The target was a PPOX class F420-dependent oxidoreductase.

Target sequence: MAVKLTDEQAKLLRDAKSFIHLATINKDGSPQVSPVWVDFDGTNVVINSEQKRRKVRNMKRDPRVSFSVQDPANPYHYVEIRGRVIEITPNGGFEGIDRLAKKYMGVDKYPGNQPGDVRVIIKIEPEHITGMG

Starting Fv, numbered sequentially along each chain: VH: QVQLQQPGAELVKPGASVKLSCKASGYNFDYYMMHWVKQRPGRGLEWIGRIIPQDGDTAYNEKFKSKATLQVDKPSSTAYMQLSSLTSEDSAVYYCARIGPPQDDTSTYWGQGTTLTVSS VL: QAVVTQESALTTSPGETVTLTCRSSTGAVTMANYANWVQEKPDHLFTGLIGGTSSRNPGVPARFSGSLIGDKAALTITGGQTEDEAIYFCALWYDNHYVFGGGTKLTVL

A model of the two together, with the target as the first chain:
Amino acid sequence: MAVKLTDEQAKLLRDAKSFIHLATINKDGSPQVSPVWVDFDGTNVVINSEQKRRKVRNMKRDPRVSFSVQDPANPYHYVEIRGRVIEITPNGGFEGIDRLAKKYMGVDKYPGNQPGDVRVIIKIEPEHITGMG
Amino acid sequence: QVQLQQPGAELVKPGASVKLSCKASGYNFDYYMMHWVKQRPGRGLEWIGRIIPQDGDTAYNEKFKSKATLQVDKPSSTAYMQLSSLTSEDSAVYYCARIGPPQDDTSTYWGQGTTLTVSS
Amino acid sequence: QAVVTQESALTTSPGETVTLTCRSSTGAVTMANYANWVQEKPDHLFTGLIGGTSSRNPGVPARFSGSLIGDKAALTITGGQTEDEAIYFCALWYDNHYVFGGGTKLTVL
């Protein structure tokens, strides 16, 4: 079931230099959690990763994800989202990590790509939202 | 194995320019920022600037903007810092450091430093 | 311009836990400051310890950990050893550049 973020929650993901702490499900059912740059497209949570990363393999196998994000400027303002991956695509992947690099690092091009990398855009549909603030 | 090789020492006269080198090995040089850092006794570490070898993009500490110029030679995997109009205030140890990108490999490696002495 | 502040000196004993802190003049340190910790030993030997706030460099002993504690970045040495006597610098990222702290001299007695 898709749910809608409030304007304040959307700004936390789109505009603030916040990190989501993204939980994915390993093959054996155990959790993996990592901090990840985030964006929001008006409807879905958007992240970017390299296709070979464990979190990407996990999300391809099992689309169930959860994360928290705290407002970097206000520790009493946070969001918890449970959701599901609805798209993983290489289309626009390098442009996507460059946009995130501009937001988070102040550089036009992400300097961390390696030869042979494939960047993927991952869209997460929110299903349940809780939080404070 | 990641290594950053710098000459141990340089002796130059006031008013001259010097070009300090940092030869990288053990990784894909084009895909990591290279940072330059100045150390003087009692002054701690000062960040001079960084260069992204892939496109040559640079950013500088305002204090060093008219003093330092960063360049790379991608074929030789070598970063360079030119220091101009040298004075005794430029005598220091200068390091190159590869500080990893935050969404991938965050590992950090430092060169051994070049001791620059500006003396008549 | 941002100022990054560290304790000037700390003393610990072998086996004890010590925490070094890294404060930003602009406000709370966040994950977006990509706190970086480096160890300096005699003859200007610099060893990278922690990047991206908490990610340990390959080969760095597990007793070193990085985190955010309150409004600061922190380097914790759990069960410190005599060879950990060194100067520890942190660096914080501000948009497109780093700023270094003044360094903490750790003495292990």

All structures and outcomes were computed rather than measured, with each effect judged by comparing predicted interfaces.

## Candidate 1

The first mutation was VL Trp93Tyr, in CDR-L3, where the tryptophan lay against target Met105. Carrying it, the binder was predicted to bind better than the starting design, and it became the incumbent. Tyrosine kept the contact and added a hydrogen bond to the Met105 backbone. Its advantage probably came from pairing an aromatic face with a hydroxyl that could reach the target's main chain.

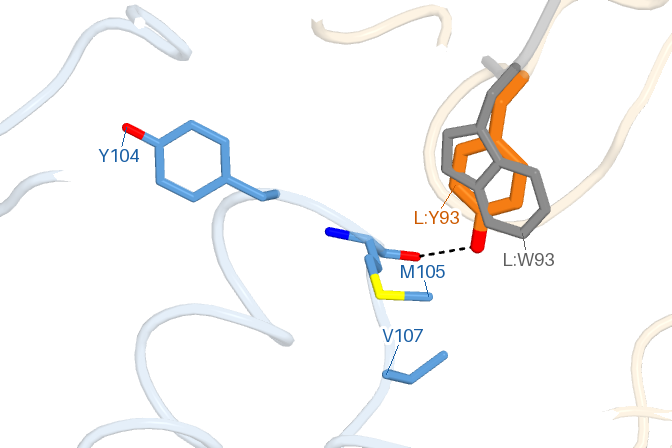
VL Trp93Tyr beside target Tyr104, Met105 and Val107, with the old side chain gray, the new one orange and target residues blue. In every panel, a dashed line is a polar contact in that particular model; some don't hold up in repeat predictions, and the text doesn't count them.

## Candidate 2

VL Ala32Ile was combined with VL Asp95Phe. Ala32, in CDR-L1, touched target Lys17, while Asp95, in CDR-L3, formed a salt bridge with that lysine and a main-chain hydrogen bond with target Gly106. The pair was predicted to destabilize the complex severely and was dropped. No reliable binding pose emerged, so the new contacts were unknown. Crowding Lys17 with hydrophobic bulk while removing its polar partner was a plausible cause, though either mutation could have been responsible.

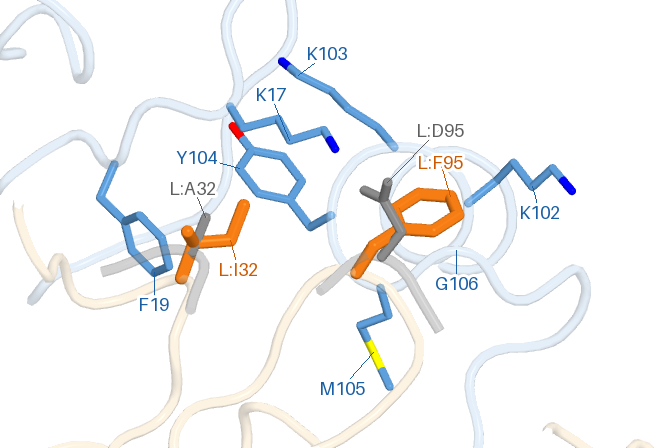
VL Asp95Phe and VL Ala32Ile, with target Lys17, Phe19 and Lys102 through Gly106.

## Candidate 3

This candidate paired VH Pro101Ile in CDR-H3 with VL Thr30Ser in CDR-L1. The proline touched target Gly112, and the threonine touched target Pro72. Next to the incumbent, the variant was predicted to bind better, and both mutations were carried forward.

Ile101 spread across target Tyr110, Pro111 and Gly112, while Ser30 stayed against Pro72. VH Ile52 also gained contact with Pro111, and VH Gln103 lost contact with Tyr110. Fuller hydrophobic coverage of this target loop may have helped, but neither mutation was tested alone.

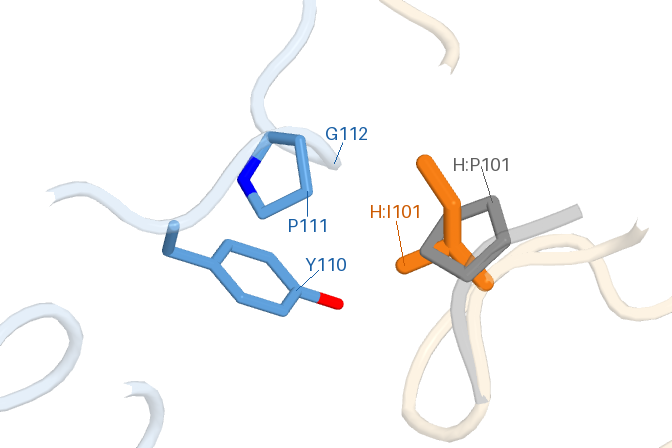
VH Pro101Ile with target Tyr110, Pro111 and Gly112.

## Candidate 4

VL Asp95Ser replaced the aspartate that paired with target Lys17 and bonded through its backbone to Gly106. With serine there, predicted binding was about the same, and the incumbent stayed. Ser95 hydrogen-bonded to Lys17 and preserved the Gly106 bond. This suggested that a small polar partner could satisfy the lysine without a negative charge.

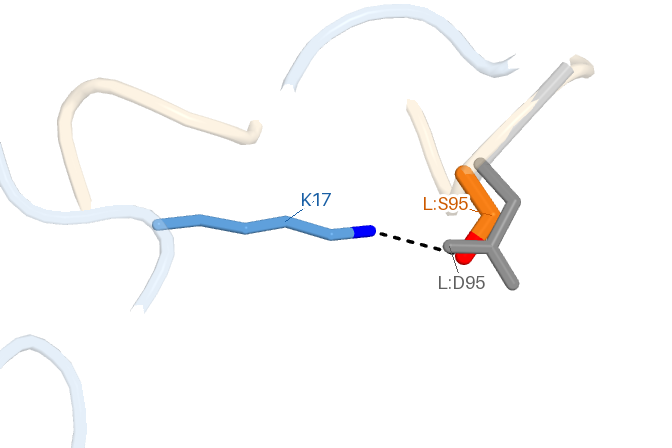
VL Asp95Ser with target Lys17.

## Candidate 5

VL Met31Val changed a CDR-L1 residue that rested against target Phe19 and Pro35. The modelled complex was strongly destabilized, and the mutation was discarded. Valine still touched Phe19 but no longer met Pro35. Short and branched close to the backbone, it probably lacked the reach to engage the target strand beyond Phe19.

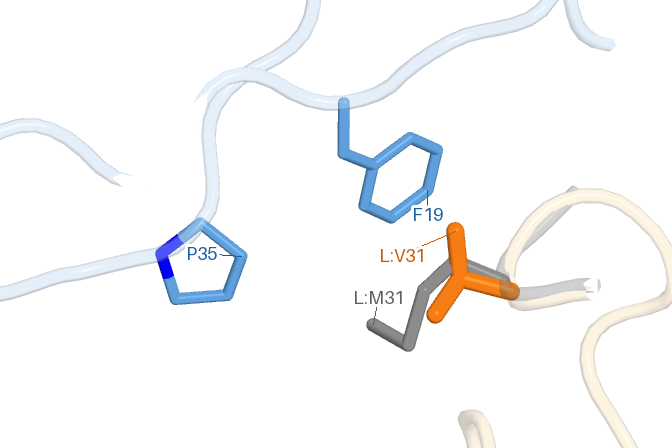
VL Met31Val with target Phe19 and Pro35.

## Candidate 6

VH Ile52Met, VL Tyr93Ser and VL Asp95Glu were made together. Ile52, in CDR-H2, touched target Val107 and Pro111. Tyr93 lay against target Met105 and bonded to its backbone, and Asp95 held Lys17 and Gly106. The variant was predicted to bind worse than the incumbent and was not kept.

Met52 retained only Pro111, Ser93 had no persistent target contact, and Glu95 kept the salt bridge but lost the Gly106 bond. VH Met33 also lost contact with target Met105, and VL Tyr34 lost its bond to the target Tyr104 backbone. The likely cost was a looser hold along Tyr104 to Val107, which could not be assigned to one mutation.

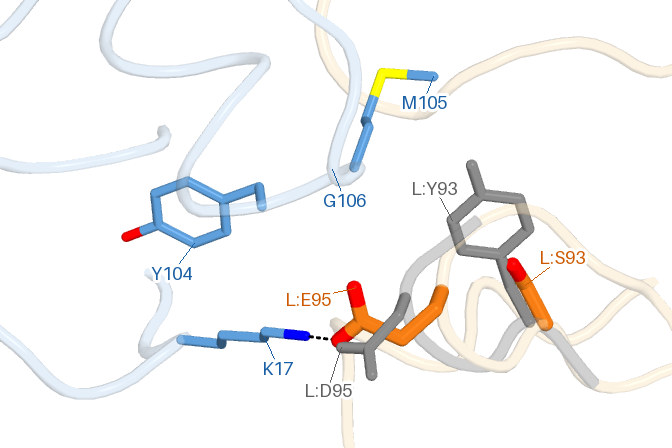
VL Asp95Glu and VL Tyr93Ser, with target Lys17, Tyr104, Met105 and Gly106.

## Candidate 7

The mutations were VH Gln103Glu, VL Met31Glu and VL Tyr34Phe. Gln103, in CDR-H3, touched target Val36 and Trp37 and bonded to the Trp37 backbone. In CDR-L1, Met31 contacted target Phe19 and Pro35, while Tyr34 touched Phe19 and bonded to the Tyr104 backbone. Carrying all three, the binder was expected to bind better, and it replaced the incumbent.

Glu103 kept the glutamine's contacts and added a hydrogen bond from its own backbone to target Arg53. Glu31 kept Phe19 and exchanged Pro35 for contact and a hydrogen bond with target His21. Phe34 gave up the hydroxyl's bond and nestled among Phe19, Tyr104 and Met105. A nonpolar ring plausibly suited that hydrophobic patch, and an acid the basic surroundings of Arg53, but the individual contributions were unresolved.

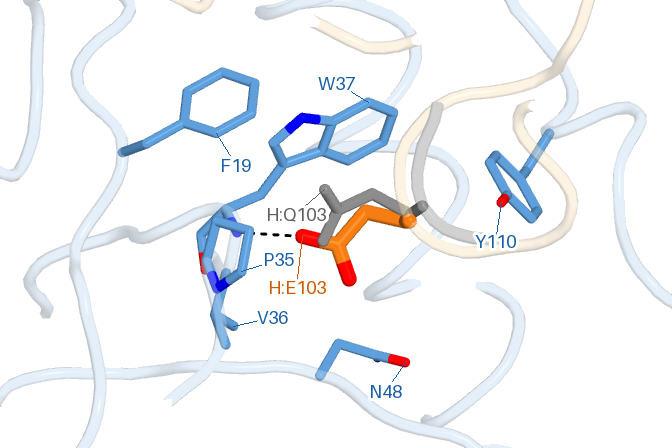
VH Gln103Glu with target Phe19, Pro35, Val36, Trp37, Asn48 and Tyr110.

## Candidate 8

VL Phe34Tyr and VL Tyr93Trp restored two starting residues. Phe34 sat among target Phe19, Tyr104 and Met105, and Tyr93 touched Met105 and bonded to its backbone. The combination was predicted to destabilize the complex greatly and was set aside.

Tyr34 kept Phe19 and hydrogen-bonded to target Trp37 and the Tyr104 backbone, while Trp93 only grazed Tyr104 and Met105. The new bonds apparently did not compensate for the weakened hold on Met105. This agreed with the first candidate but did not isolate position 34.

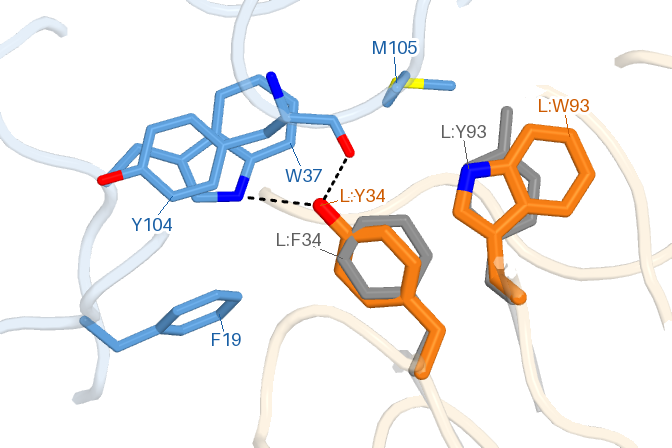
VL Phe34Tyr and VL Tyr93Trp, with target Phe19, Trp37, Tyr104 and Met105.

## Candidate 9

VH Ile52Val accompanied VL Ala32Leu. The isoleucine contacted target Val107 and Pro111, and the alanine target Lys17. Against the incumbent, predicted binding was far worse, and neither mutation was retained.

Val52 merely brushed Pro111, whereas Leu32 reached Lys17, Phe19 and Tyr104. VH Tyr32 gained contact and a hydrogen bond with target Gln114, but VH Met33 lost its packing with Met105, VL Ser30 with Pro72 and VL Glu31 with His21. The leucine may have nudged CDR-L1 out of place, the valine may have been too short, or both.

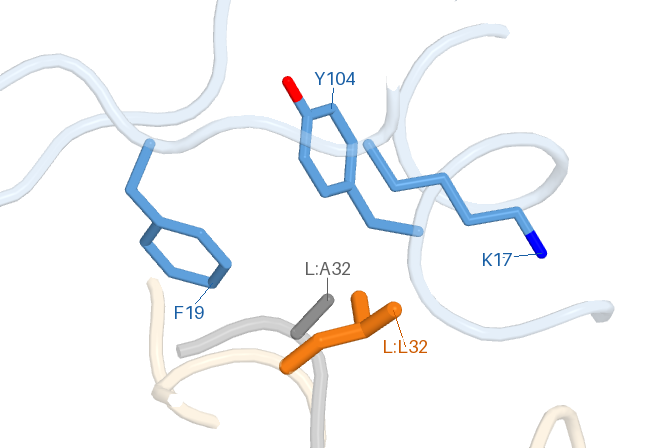
VL Ala32Leu with target Lys17, Phe19 and Tyr104.

## Candidate 10

VH Arg50Leu altered a CDR-H2 residue that had only marginal contact with target Val107. Carrying leucine, the binder was predicted to bind far worse, so arginine stayed. Leu50 made no lasting target contact. VH Asp104 lost its packing against target Tyr110, and VH Asn28 gained a hydrogen bond to target Gln114. These changes did not explain so large a drop, although the arginine may have supported neighbouring binder loops.

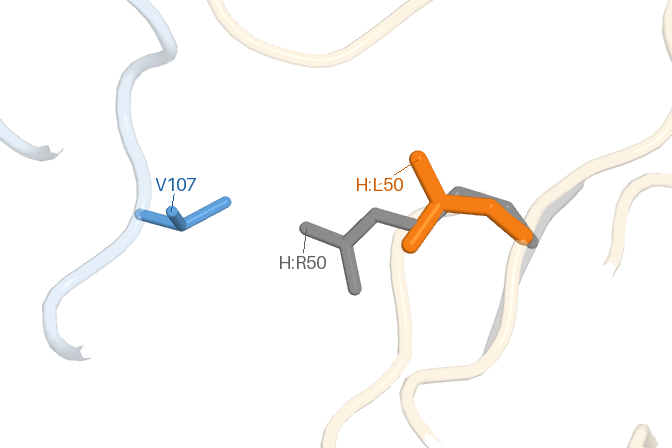
VH Arg50Leu with target Val107.

## Candidate 11

This candidate combined VH Ile101Asp, VL Glu31Met and VL Tyr93Trp. Ile101 covered target Tyr110 to Gly112, Glu31 touched Phe19 and bonded to His21, and Tyr93 engaged Met105 and its backbone. The computed outcome was a severe destabilization, and the incumbent stood. The pose was too uncertain to assign contacts. Since both VL residues had been accommodated in the starting design, a charge against the largely nonpolar loop surface was a reasonable but unproven suspect.

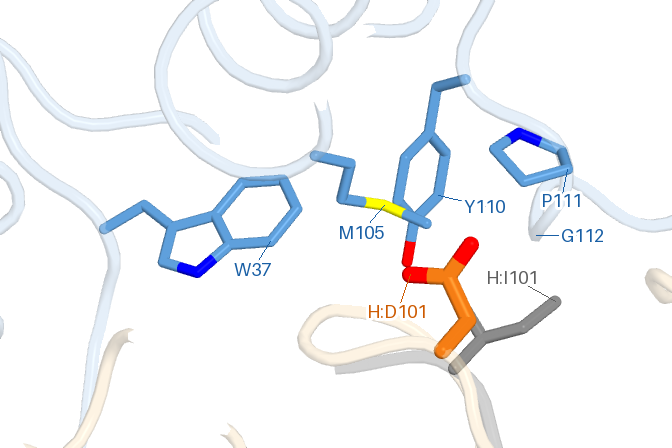
VH Ile101Asp, with the variant laid onto the incumbent's pose, beside target Trp37, Met105, Tyr110, Pro111 and Gly112.

## Candidate 12

VH Asn28Leu changed a CDR-H1 residue lying against target Pro115. The variant was predicted to bind about as well as the incumbent and was not adopted. Leucine kept that contact, while VH Tyr31 lost touch with target Asn113. The position seemed to accept polar and nonpolar side chains of similar size.

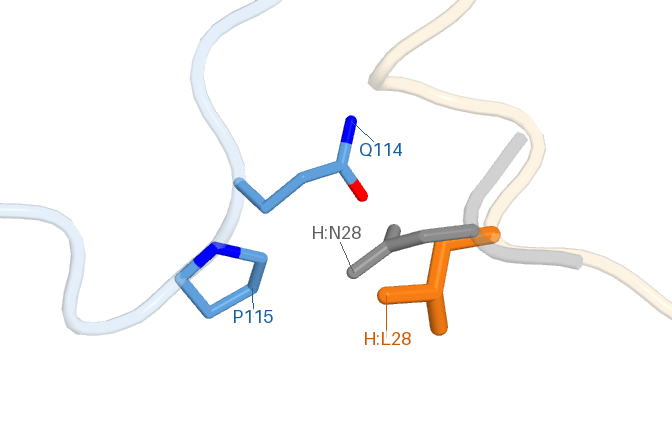
VH Asn28Leu with target Gln114 and Pro115.

## Candidate 13

VH Pro102Tyr and VH Asp104Trp were introduced in CDR-H3. Pro102 touched target Trp37 and Met105, and its backbone bonded to Tyr110. Asp104 formed salt bridges with target Arg53 and Arg119, and both touched and hydrogen-bonded to Tyr110. With these mutations, modelled binding was far worse, and they were dropped.

Tyr102 contacted Met105, Pro111 and Gly112 but lost Trp37 and the backbone bond. Trp104 lay against Arg53 and Gly112 and still bonded to Tyr110, without the salt bridges. VH Glu103 picked up a salt bridge to Arg119, but VH Met33 lost Met105 and Pro111, and VH Ile52 lost Pro111. Added bulk and lost charge pairing could each have contributed.

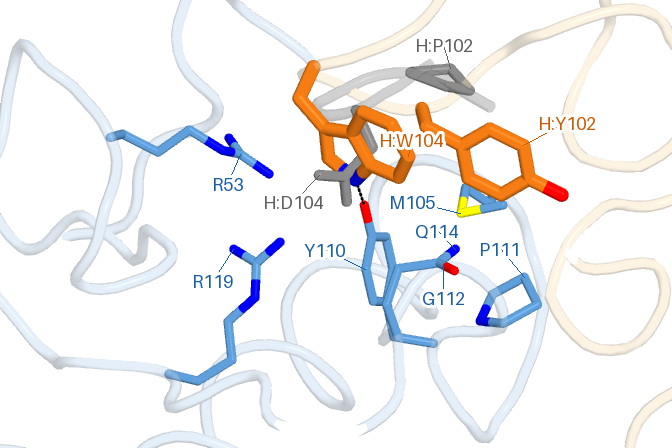
VH Asp104Trp and VH Pro102Tyr, with target Arg53, Met105, Tyr110 to Gly112, Gln114 and Arg119.

## Candidate 14

VH Tyr31Leu replaced a CDR-H1 ring that spanned target Asn113, Gln114 and Pro115. It was predicted to destabilize the complex and was not kept. Leucine retained Gln114 and Pro115 but missed Asn113. The broad, flat tyrosine probably covered this loop more fully.

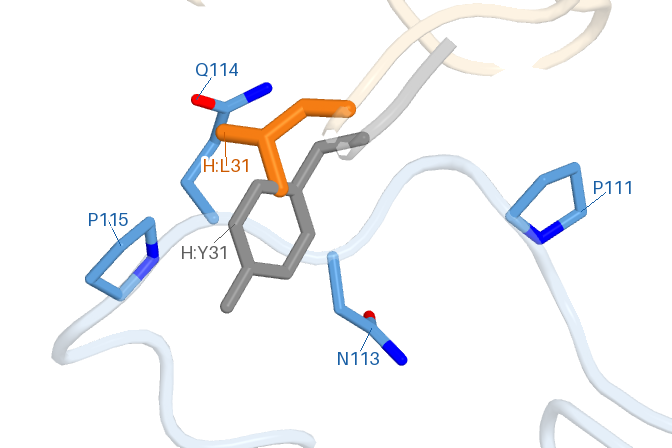
VH Tyr31Leu with target Pro111, Asn113, Gln114 and Pro115.

## The final design

Candidate 7 was the best overall, with a confidently modelled interface and far better predicted binding than the start. It carried VH Pro101Ile and Gln103Glu, and VL Thr30Ser, Met31Glu, Tyr34Phe and Trp93Tyr.

Final sequence: VH: QVQLQQPGAELVKPGASVKLSCKASGYNFDYYMMHWVKQRPGRGLEWIGRIIPQDGDTAYNEKFKSKATLQVDKPSSTAYMQLSSLTSEDSAVYYCARIGIPEDDTSTYWGQGTTLTVSS VL: QAVVTQESALTTSPGETVTLTCRSSTGAVSEANFANWVQEKPDHLFTGLIGGTSSRNPGVPARFSGSLIGDKAALTITGGQTEDEAIYFCALYYDNHYVFGGGTKLTVL

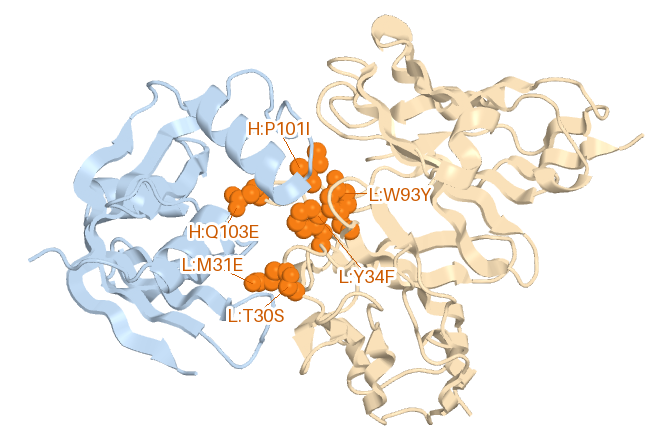
The whole final complex, with the target pale blue, the binder pale orange and side chains that differ from the start as orange spheres.

## What the predictions favored

Around target Phe19, Tyr104 and Met105, the predictions favored tyrosine at VL 93 for packing and a backbone bond, phenylalanine at VL 34, and a long side chain at VL 31, such as glutamate reaching His21. Beside target Lys17, they favored alanine at VL 32 and a small polar residue, aspartate or serine, at VL 95.

Along target Val107 to Pro115, they favored hydrophobic coverage from isoleucines at VH 52 and 101 and tyrosine at VH 31, with latitude at VH 28. The preferred CDR-H3 also placed Pro102 and Glu103 against target Trp37, and Asp104 opposite Arg53 and Arg119.

The clearest substitutions to avoid were valine at VL 31, leucine at VH 31 or VH 50, and tryptophan in place of VL Tyr93. Bulk at VL 32, large aromatics at VL 95, VH 102 or VH 104, and an acid at VH 101 also fared poorly in the predictions, though only alongside other mutations.